# Side-chain swaps in a minibinder for a Mut7-C domain-containing protein

The target is the ubiquitin Mut7-C domain-containing protein from Eubacteriales.

Target sequence, possibly a single domain of the protein: MKITIRFYGPLDKYGSQLGLYQQEIKSDFTLAQLVEQLGVPYSSLGLVVVNSVKRDVGYRLEENDEVKFFPIIAGG

Starting binder sequence: MSERERLERAKRETLRKIDVVEAGMDRVDLLRLRVRKSRALSEGEKRRHLRRLSRIERRLGRQIVPLFDEASRLHFALKAVKAAEAGQ

Computed backbone of the complex, before any changes:
């Protein structure tokens, strides 16, 4: 299935390209599996949103989800 | 105005504020790329500009987190209202 990914700030090094891009993934995939596949350390993640809704890593991804990764932000 | 309509309006307003902050973050990303690729800036100047851009990004991040908190609350509130309406 296809999803759209965006990494913000210093997390942009984990993306295939800058900005929004499409990513092919297996069906029945969780955010945890996506984070691990992309090689993103959990210690670097401040916030993950799917379609502008905060989700934890147990969230099951759906076709055409827009996933945005934000770094840990001091004072937040 | 119904509870559903009030929640839908609040959600649209919150999403518009998110769009504004994300546009600012997009601008920071673009400027960071331009600084990194500059042939005119010294390494010291690049470091100074990158530090300033990081400070701006952190400020924008502090603004966007509560907006996503609110958007998430509104999403689930609307889901509950719609479920109640469908159960009639």
């Amino acid at each position: 299935m296809k999803i759209t990914i965006r990494f913000y700030g210093p997390l942009d090094k984990y993306g295939s390209q800058l900005g929004l891009y499409q990513q092919e993934i297996k069906s029945d995939f969780t955010l945890a599996q996506l984070v691990e596949q992309l090689g993103v350390p959990y210690s670097s993640l401040g916030l993950v949103v799917v379609n502008s809704v905060k989700r934890d890593v147990g969230y099951r991804l759906e076709e055409n989800d827009e996933v945005k990764f934000f770094p840990i932000i001091a004072g937040g | 105005m119904s509870e559903r309509e009030r929640l839908e309006r609040a959600k649209r307003e919150t999403l518009r504020k998110i769009d504004v902050v994300e546009a600012g973050m997009d601008r920071v990303d673009l400027l960071r790329l331009r600084v990194r690729k500059s042939r005119a800036l010294s390494e010291g100047e690049k470091r100074r500009h990158l530090r300033r851009l990081s400070r701006i990004e952190r400020r924008l991040g502090r603004q966007i987190v509560p907006l996503f908190d609110e958007a998430s609350r509104l999403h689930f509130a609307l889901k509950a209202v719609k479920a109640a309406e469908a159960g009639q």

Every structure and every effect on binding described here comes from computational prediction, and none has been measured.

## Facing the target's strands

What happens when the starting binder takes E to D at position 22 and F to H at position 68?

The pair is computed to be unfavorable, so the start remains the running best. E22, in the binder's first helix, hydrogen-bonds to target Y8 and forms a salt bridge with target K68. F68, in the second helix, lies against target L47, V49, S52, K54 and F70. The candidate cannot be placed reliably on the target. A shorter acid or a more polar ring could be responsible.

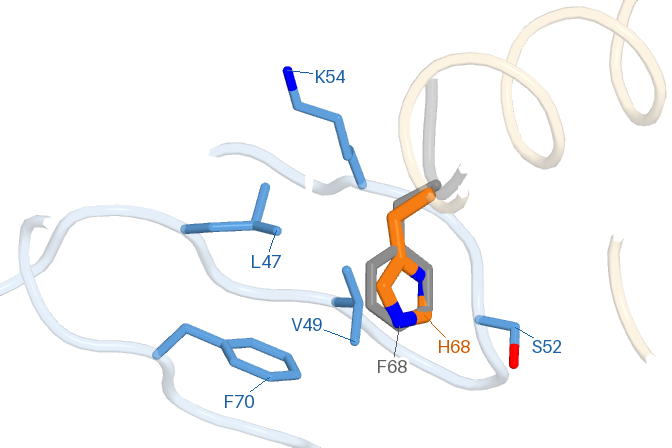
F to H at binder position 68, with the old side chain in gray, the new one in orange, and target L47, V49, S52, K54 and F70 in blue. Dashes in these pictures mark polar contacts in a single prediction; the text goes by what most predictions agree on, which may be fewer bonds.

How does R to M at position 58 fare together with S to T at position 72?

This candidate is computed to be strongly favorable and becomes the running best. In the second helix, R58 only grazes target I73, whereas M58 rests against it. Binder T72 keeps serine's hydrogen bond to the backbone of target K54 and adds contact with target V53. Both swaps bring nonpolar surface to a hydrophobic partner, so either may supply the gain.

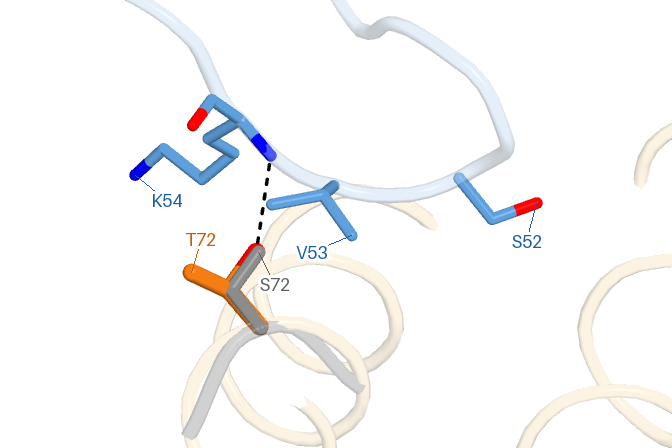
S to T at binder position 72, beside target S52, V53 and K54.

What follows from E to Y at position 22 with M to V at position 25?

The result is computed to be strongly unfavorable, and neither swap is kept. In the running best, binder E22 lies along target K68 and pairs with its charge, while binder M25 covers target Y8 and F70. The candidate's position on the target is uncertain. Tyrosine gives up the charge and valine has less reach than methionine, and both are plausible costs.

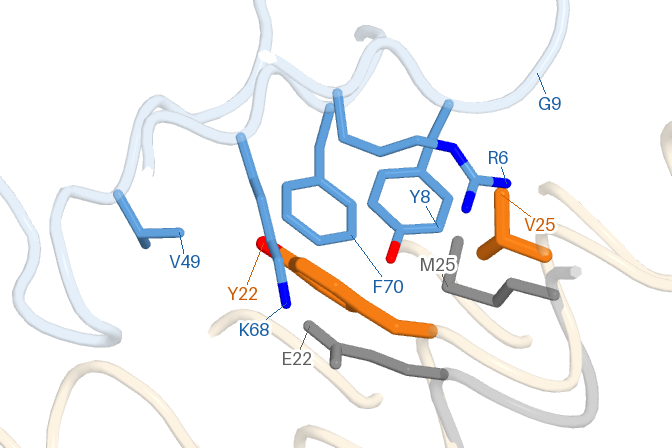
E to Y at binder position 22 and M to V at position 25, laid onto the earlier design's pose near target Y8, K68 and F70.

What is the effect of D to A at position 29 and R to A at position 32?

It is computed to be neutral, leaving the running best in place. In the first helix, D29 forms a salt bridge with target R6 and a hydrogen bond to the backbone of target G9, while A29 merely brushes target L18. Binder R32 skims target G9 and P10, and A32 has no lasting partner. The contacts do not explain why losing the polar interactions costs so little.

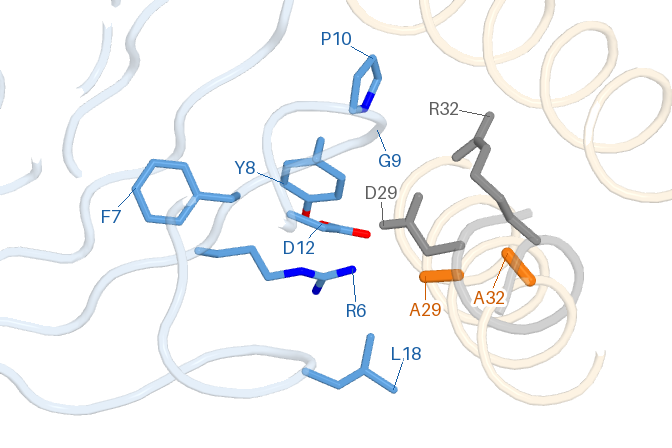
D to A at binder position 29 and R to A at position 32, near target R6, G9, P10 and L18.

## Along the target's loops

How does the design respond to A to S at position 71?

The swap is computed to be favorable and joins the running best. Alanine in the second helix hardly reaches target S52, but serine hydrogen-bonds to that residue's backbone. Elsewhere, binder M58 gains contact with target A74. With only one swap, the credit belongs to serine, probably because its hydroxyl finds a backbone partner while adding little bulk.

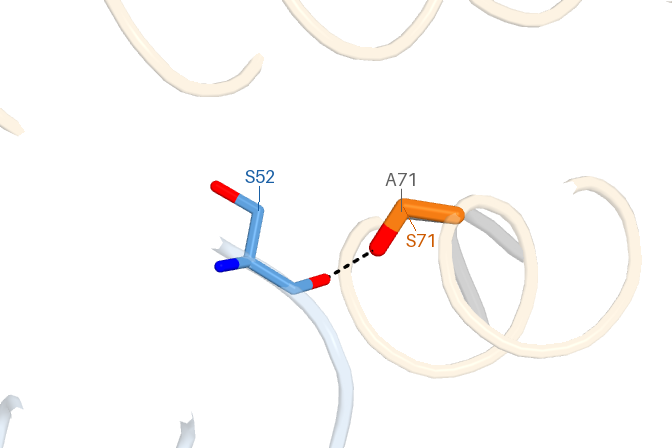
A to S at binder position 71, beside target S52.

What comes of M to L at position 58 combined with G to L at position 61?

Together they are computed to be neutral and are not carried forward. Binder M58 touches target A74, whereas L58 touches target I73. Binder G61 scarcely meets I73, but L61 spreads across target F70, P71 and I73. Binder E22 also gains a hydrogen bond to target Y8. Extra contact need not improve predicted binding, although opposing effects of the swaps cannot be excluded.

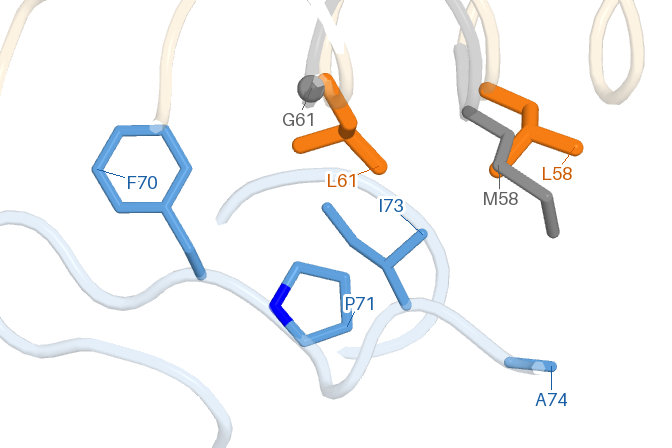
G to L at binder position 61 and M to L at position 58, with target F70, P71, I73 and A74.

Where does a candidate with E to F at position 57 and K to E at position 79 stand?

Computed to be strongly favorable, it takes over as the running best. In the second helix, E57 hydrogen-bonds to the backbone of target G9, while F57 settles against target Y8, G9 and P71. Binder D29 and R32 now hydrogen-bond to that backbone, R32 gains a salt bridge with target D12, and binder M58 leaves target A74. Position 79 has no stable contact before or after. The ring is therefore the likelier cause, but a longer-range effect of the charge reversal remains possible.

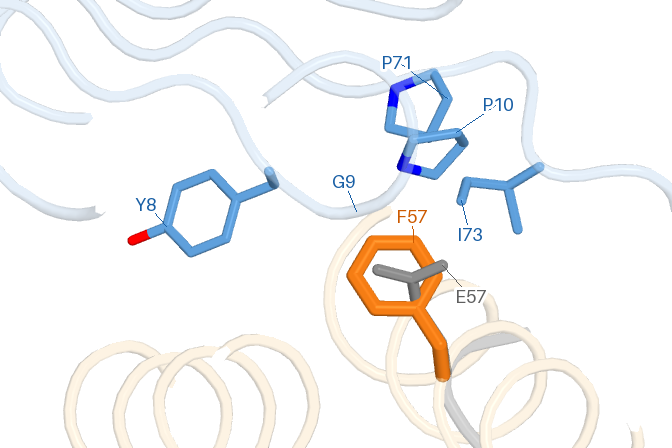
E to F at binder position 57, among target Y8, G9, P10, P71 and I73.

Does F to K at position 76 alter the prediction?

The swap is computed to be neutral, and F76 stays. Phenylalanine in the second helix leans on target V53, whereas lysine finds no consistent partner. Binder H75 meanwhile gains a hydrogen bond to target R55. That bond may compensate, or the ring may contribute little in the first place.

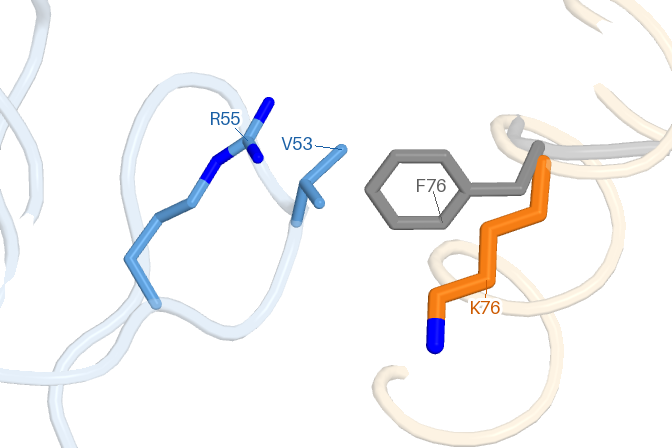
F to K at binder position 76, near target V53 and R55.

What do G to M at position 61 and T to D at position 72 do together?

The combination is computed to be unfavorable and is set aside. Binder M61 reaches target F70, P71 and I73, well beyond glycine's faint touch on I73, but binder V65 loses its own contact with I73. Binder D72 rests on target K54 without threonine's backbone hydrogen bond or its contact with target V53. A carboxylate may suit this partly hydrophobic spot poorly, though methionine could share the blame.

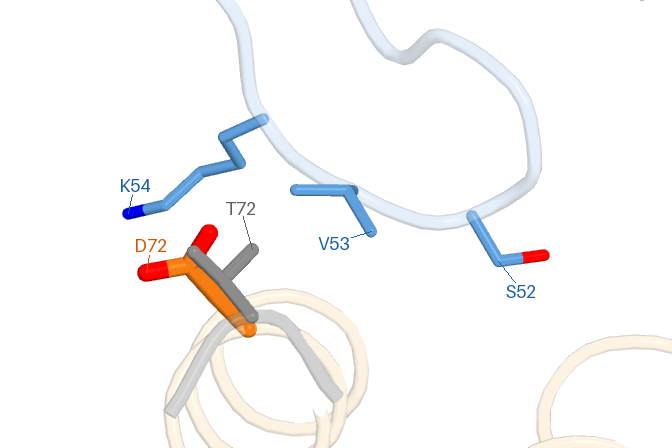
T to D at binder position 72, beside target S52, V53 and K54.

How much does H to Q at position 75 matter?

Its effect is computed to be neutral, so the running best keeps histidine. Both side chains extend from the second helix to lie against target V53. Glutamine is similar in size and also polar, which suggests that this contact does not need a ring.

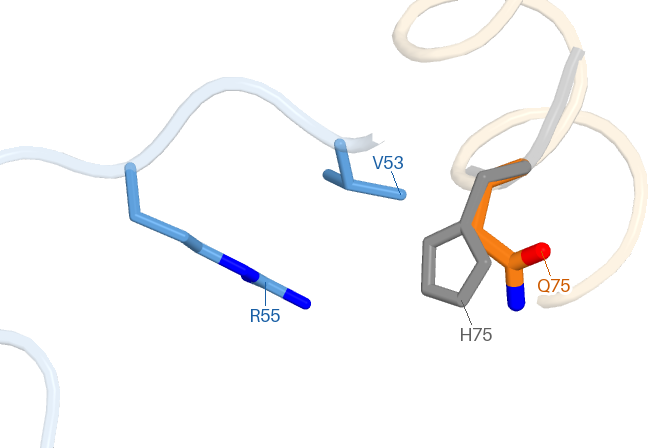
H to Q at binder position 75, near target V53 and R55.

What about T to I at position 72?

This swap is computed to be strongly unfavorable, and threonine is retained. Isoleucine contacts target V53 and K54 but has no hydroxyl to bond to the K54 backbone. Binder F68 also loses contact with target K54, and binder F76 with target V53. Since both side chains branch at the same carbon, the likely causes are the missing hydrogen bond and extra bulk that disturbs the neighbors.

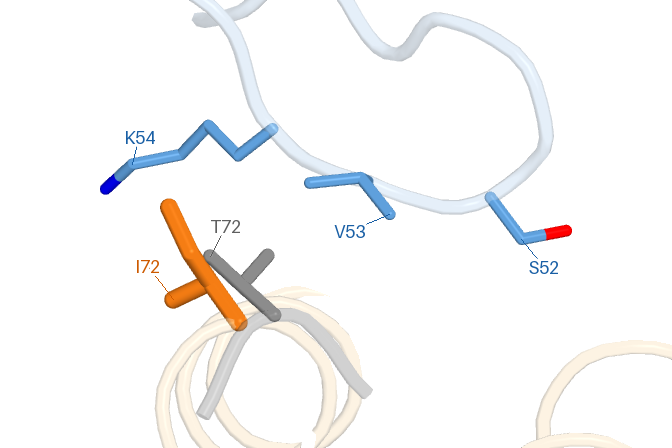
T to I at binder position 72, with target S52, V53 and K54.

How does F to V at position 57 compare with the running best?

Valine is computed to be strongly unfavorable, so F57 remains. The ring spans target Y8, G9 and P71, but valine reaches only G9. Binder D29 also loses its hydrogen bond to the G9 backbone and sits near the like charge of target D12. This lone swap shows that position 57 matters to the prediction, and suggests that being hydrophobic is insufficient without the size or shape to cover the patch.

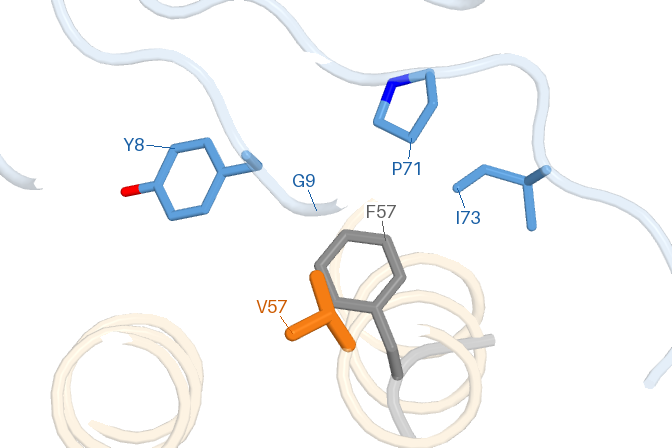
F to V at binder position 57, among target Y8, G9, P71 and I73.

What results from S to F at position 71 alongside F to K at position 76?

The candidate is computed to be neutral and is not adopted. Binder F71 trades serine's hydrogen bond to the backbone of target S52 for packing against target S52 and V53. Binder K76 again gives up the contact with V53. Because that swap is neutral alone, packing at position 71 seems able to stand in for the hydrogen bond.

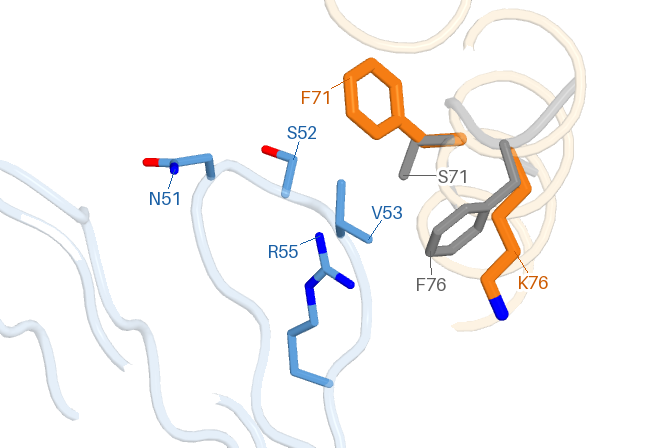
S to F at binder position 71 and F to K at position 76, near target N51, S52, V53 and R55.

## Around target L18 and F70

How do L to Y at position 33 and I to A at position 64 turn out?

They are computed to be neutral, and the running best is unchanged. In the first helix, Y33 makes fuller contact with target L18 than leucine does. In the second, A64 loses isoleucine's contact with target F70. A gain may offset a loss, or both contacts may be minor.

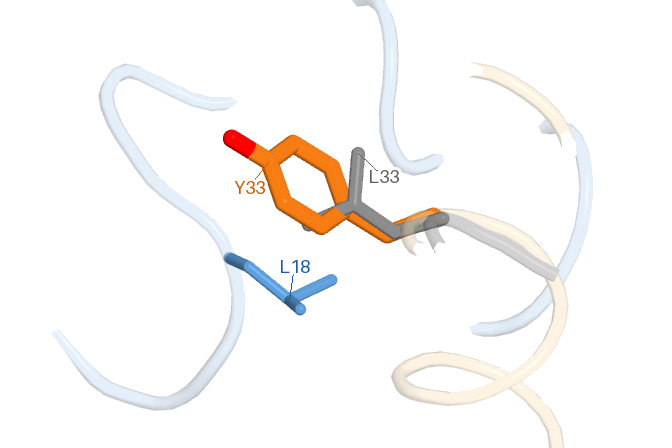
L to Y at binder position 33, beside target L18.

What if L to F at position 33 accompanies F to R at position 68?

That pairing is computed to be unfavorable and is dropped. Binder F33 turns a glancing touch on target L18 into packing. Binder R68 still meets target V49 and K54, but loses the ring's contacts with target S52 and F70 and brings positive charge close to target K68. Binder E22 gains a hydrogen bond to target Y8 and stops lying along target K68, while binder T72 shifts its packing from target V53 to K54. Arginine is the likelier liability on a hydrophobic patch bordered by lysines, though it is not tested alone.

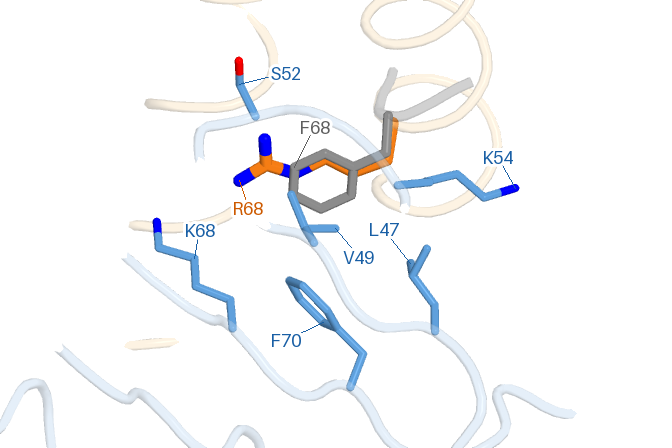
F to R at binder position 68, with target L47, V49, S52, K54, K68 and F70.

What changes with L to Y at position 30 and L to V at position 33?

The outcome is computed to be neutral, so both leucines stay in the first helix. Binder position 30 only grazes target L18 with either side chain, while V33 sits against L18 more fully than L33. No candidate with added packing there improves on the running best, suggesting that target L18 offers little to gain.

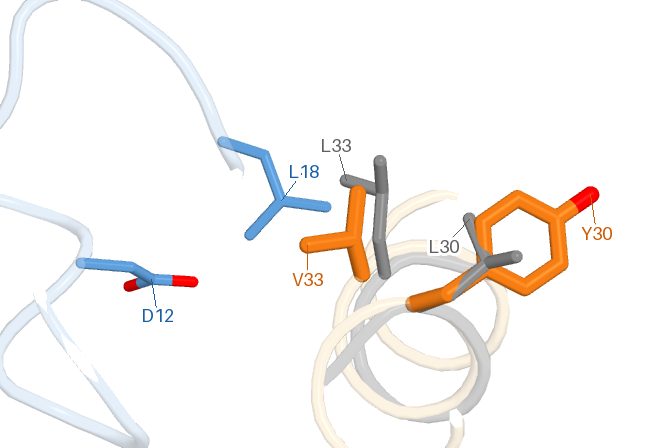
L to V at binder position 33 and L to Y at position 30, near target D12 and L18.

## Target Y8 and the surrounding surface

How does the binder fare with F to E at position 57 and G to I at position 61?

The swaps are computed to be unfavorable, and the running best stands. Binder E57 replaces ring packing on target Y8, G9 and P71 with a hydrogen bond to the G9 backbone, placing its charge near acidic target D12. Unlike glycine, binder I61 covers target F70, P71 and I73. Binder M58, R62 and T72 gain contacts, but E22 loses packing on target K68, M25 leaves target F70, and D29 loses its bond to target G9. The added packing apparently cannot make up for the ring, although I61 might carry its own cost.

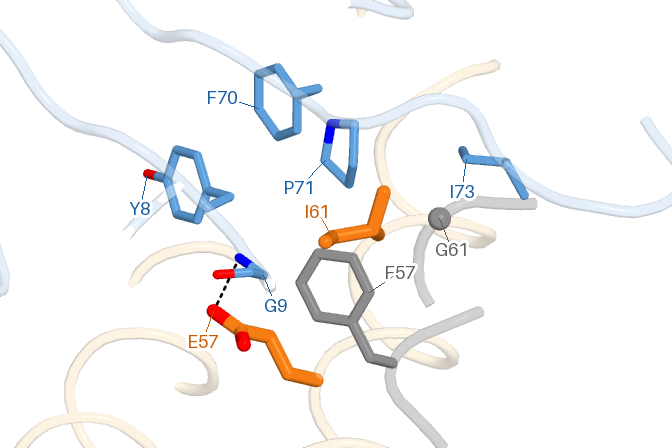
F to E at binder position 57 and G to I at position 61, with target Y8, G9, F70, P71 and I73.

What is predicted for E to D at position 22 with T to D at position 72?

This candidate is computed to be strongly unfavorable, and neither swap is retained. Binder D22 touches and hydrogen-bonds to target Y8 but lacks glutamate's packing and salt bridge with target K68. Binder D72 rests on target K54 and this time keeps the backbone hydrogen bond, yet both it and binder F76 lose target V53. Shorter reach at position 22 and poorer coverage of V53 may each contribute.

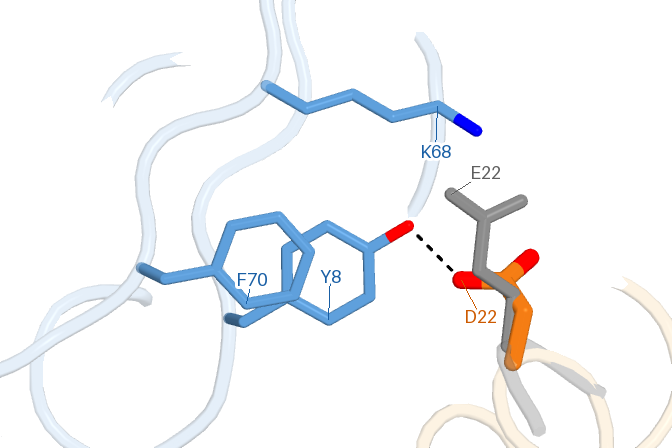
E to D at binder position 22, near target Y8, K68 and F70.

## The whole interface

The overall best design carries E to F at position 57, R to M at position 58, A to S at position 71, S to T at position 72 and K to E at position 79. Relative to the start, this set is computed to be strongly favorable, and the interface is predicted with confidence.

Final binder sequence: MSERERLERAKRETLRKIDVVEAGMDRVDLLRLRVRKSRALSEGEKRRHLRRLSRIFMRLGRQIVPLFDESTRLHFALEAVKAAEAGQ

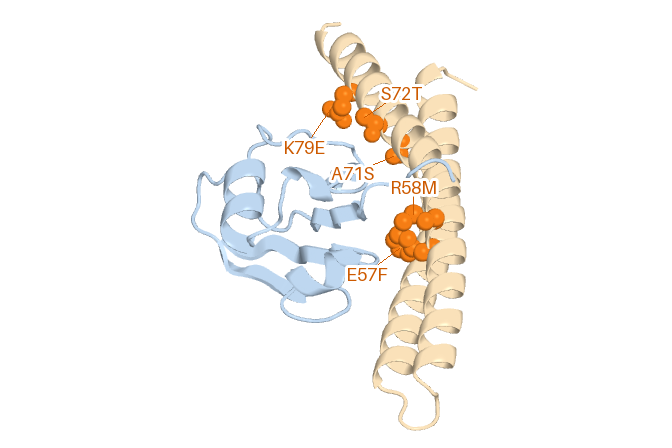
The final complex, with the target in pale blue, the binder in pale orange and the side chains that differ from the start as orange spheres.

The predictions most clearly favor an aromatic ring at binder position 57, covering target Y8, G9 and P71, and threonine at position 72, touching target V53 while bonding to the K54 backbone. Serine is favored over alanine at binder position 71, beside target S52. Paired swaps give less direct support to a hydrophobic ring at binder position 68, glutamate at 22 reaching target K68, and methionines at 25 and 58 against nonpolar target surface.

Binder positions 75 and 76 tolerate the polar swaps tried, and positions 29, 30, 32, 33 and 64 change within neutral pairs. No candidate that fills position 61 brings a predicted gain. The predictions argue against valine at binder position 57 and isoleucine at 72. More tentatively, they discourage acids at 57 or 72, histidine or arginine at 68, aspartate or tyrosine at 22, and valine at 25.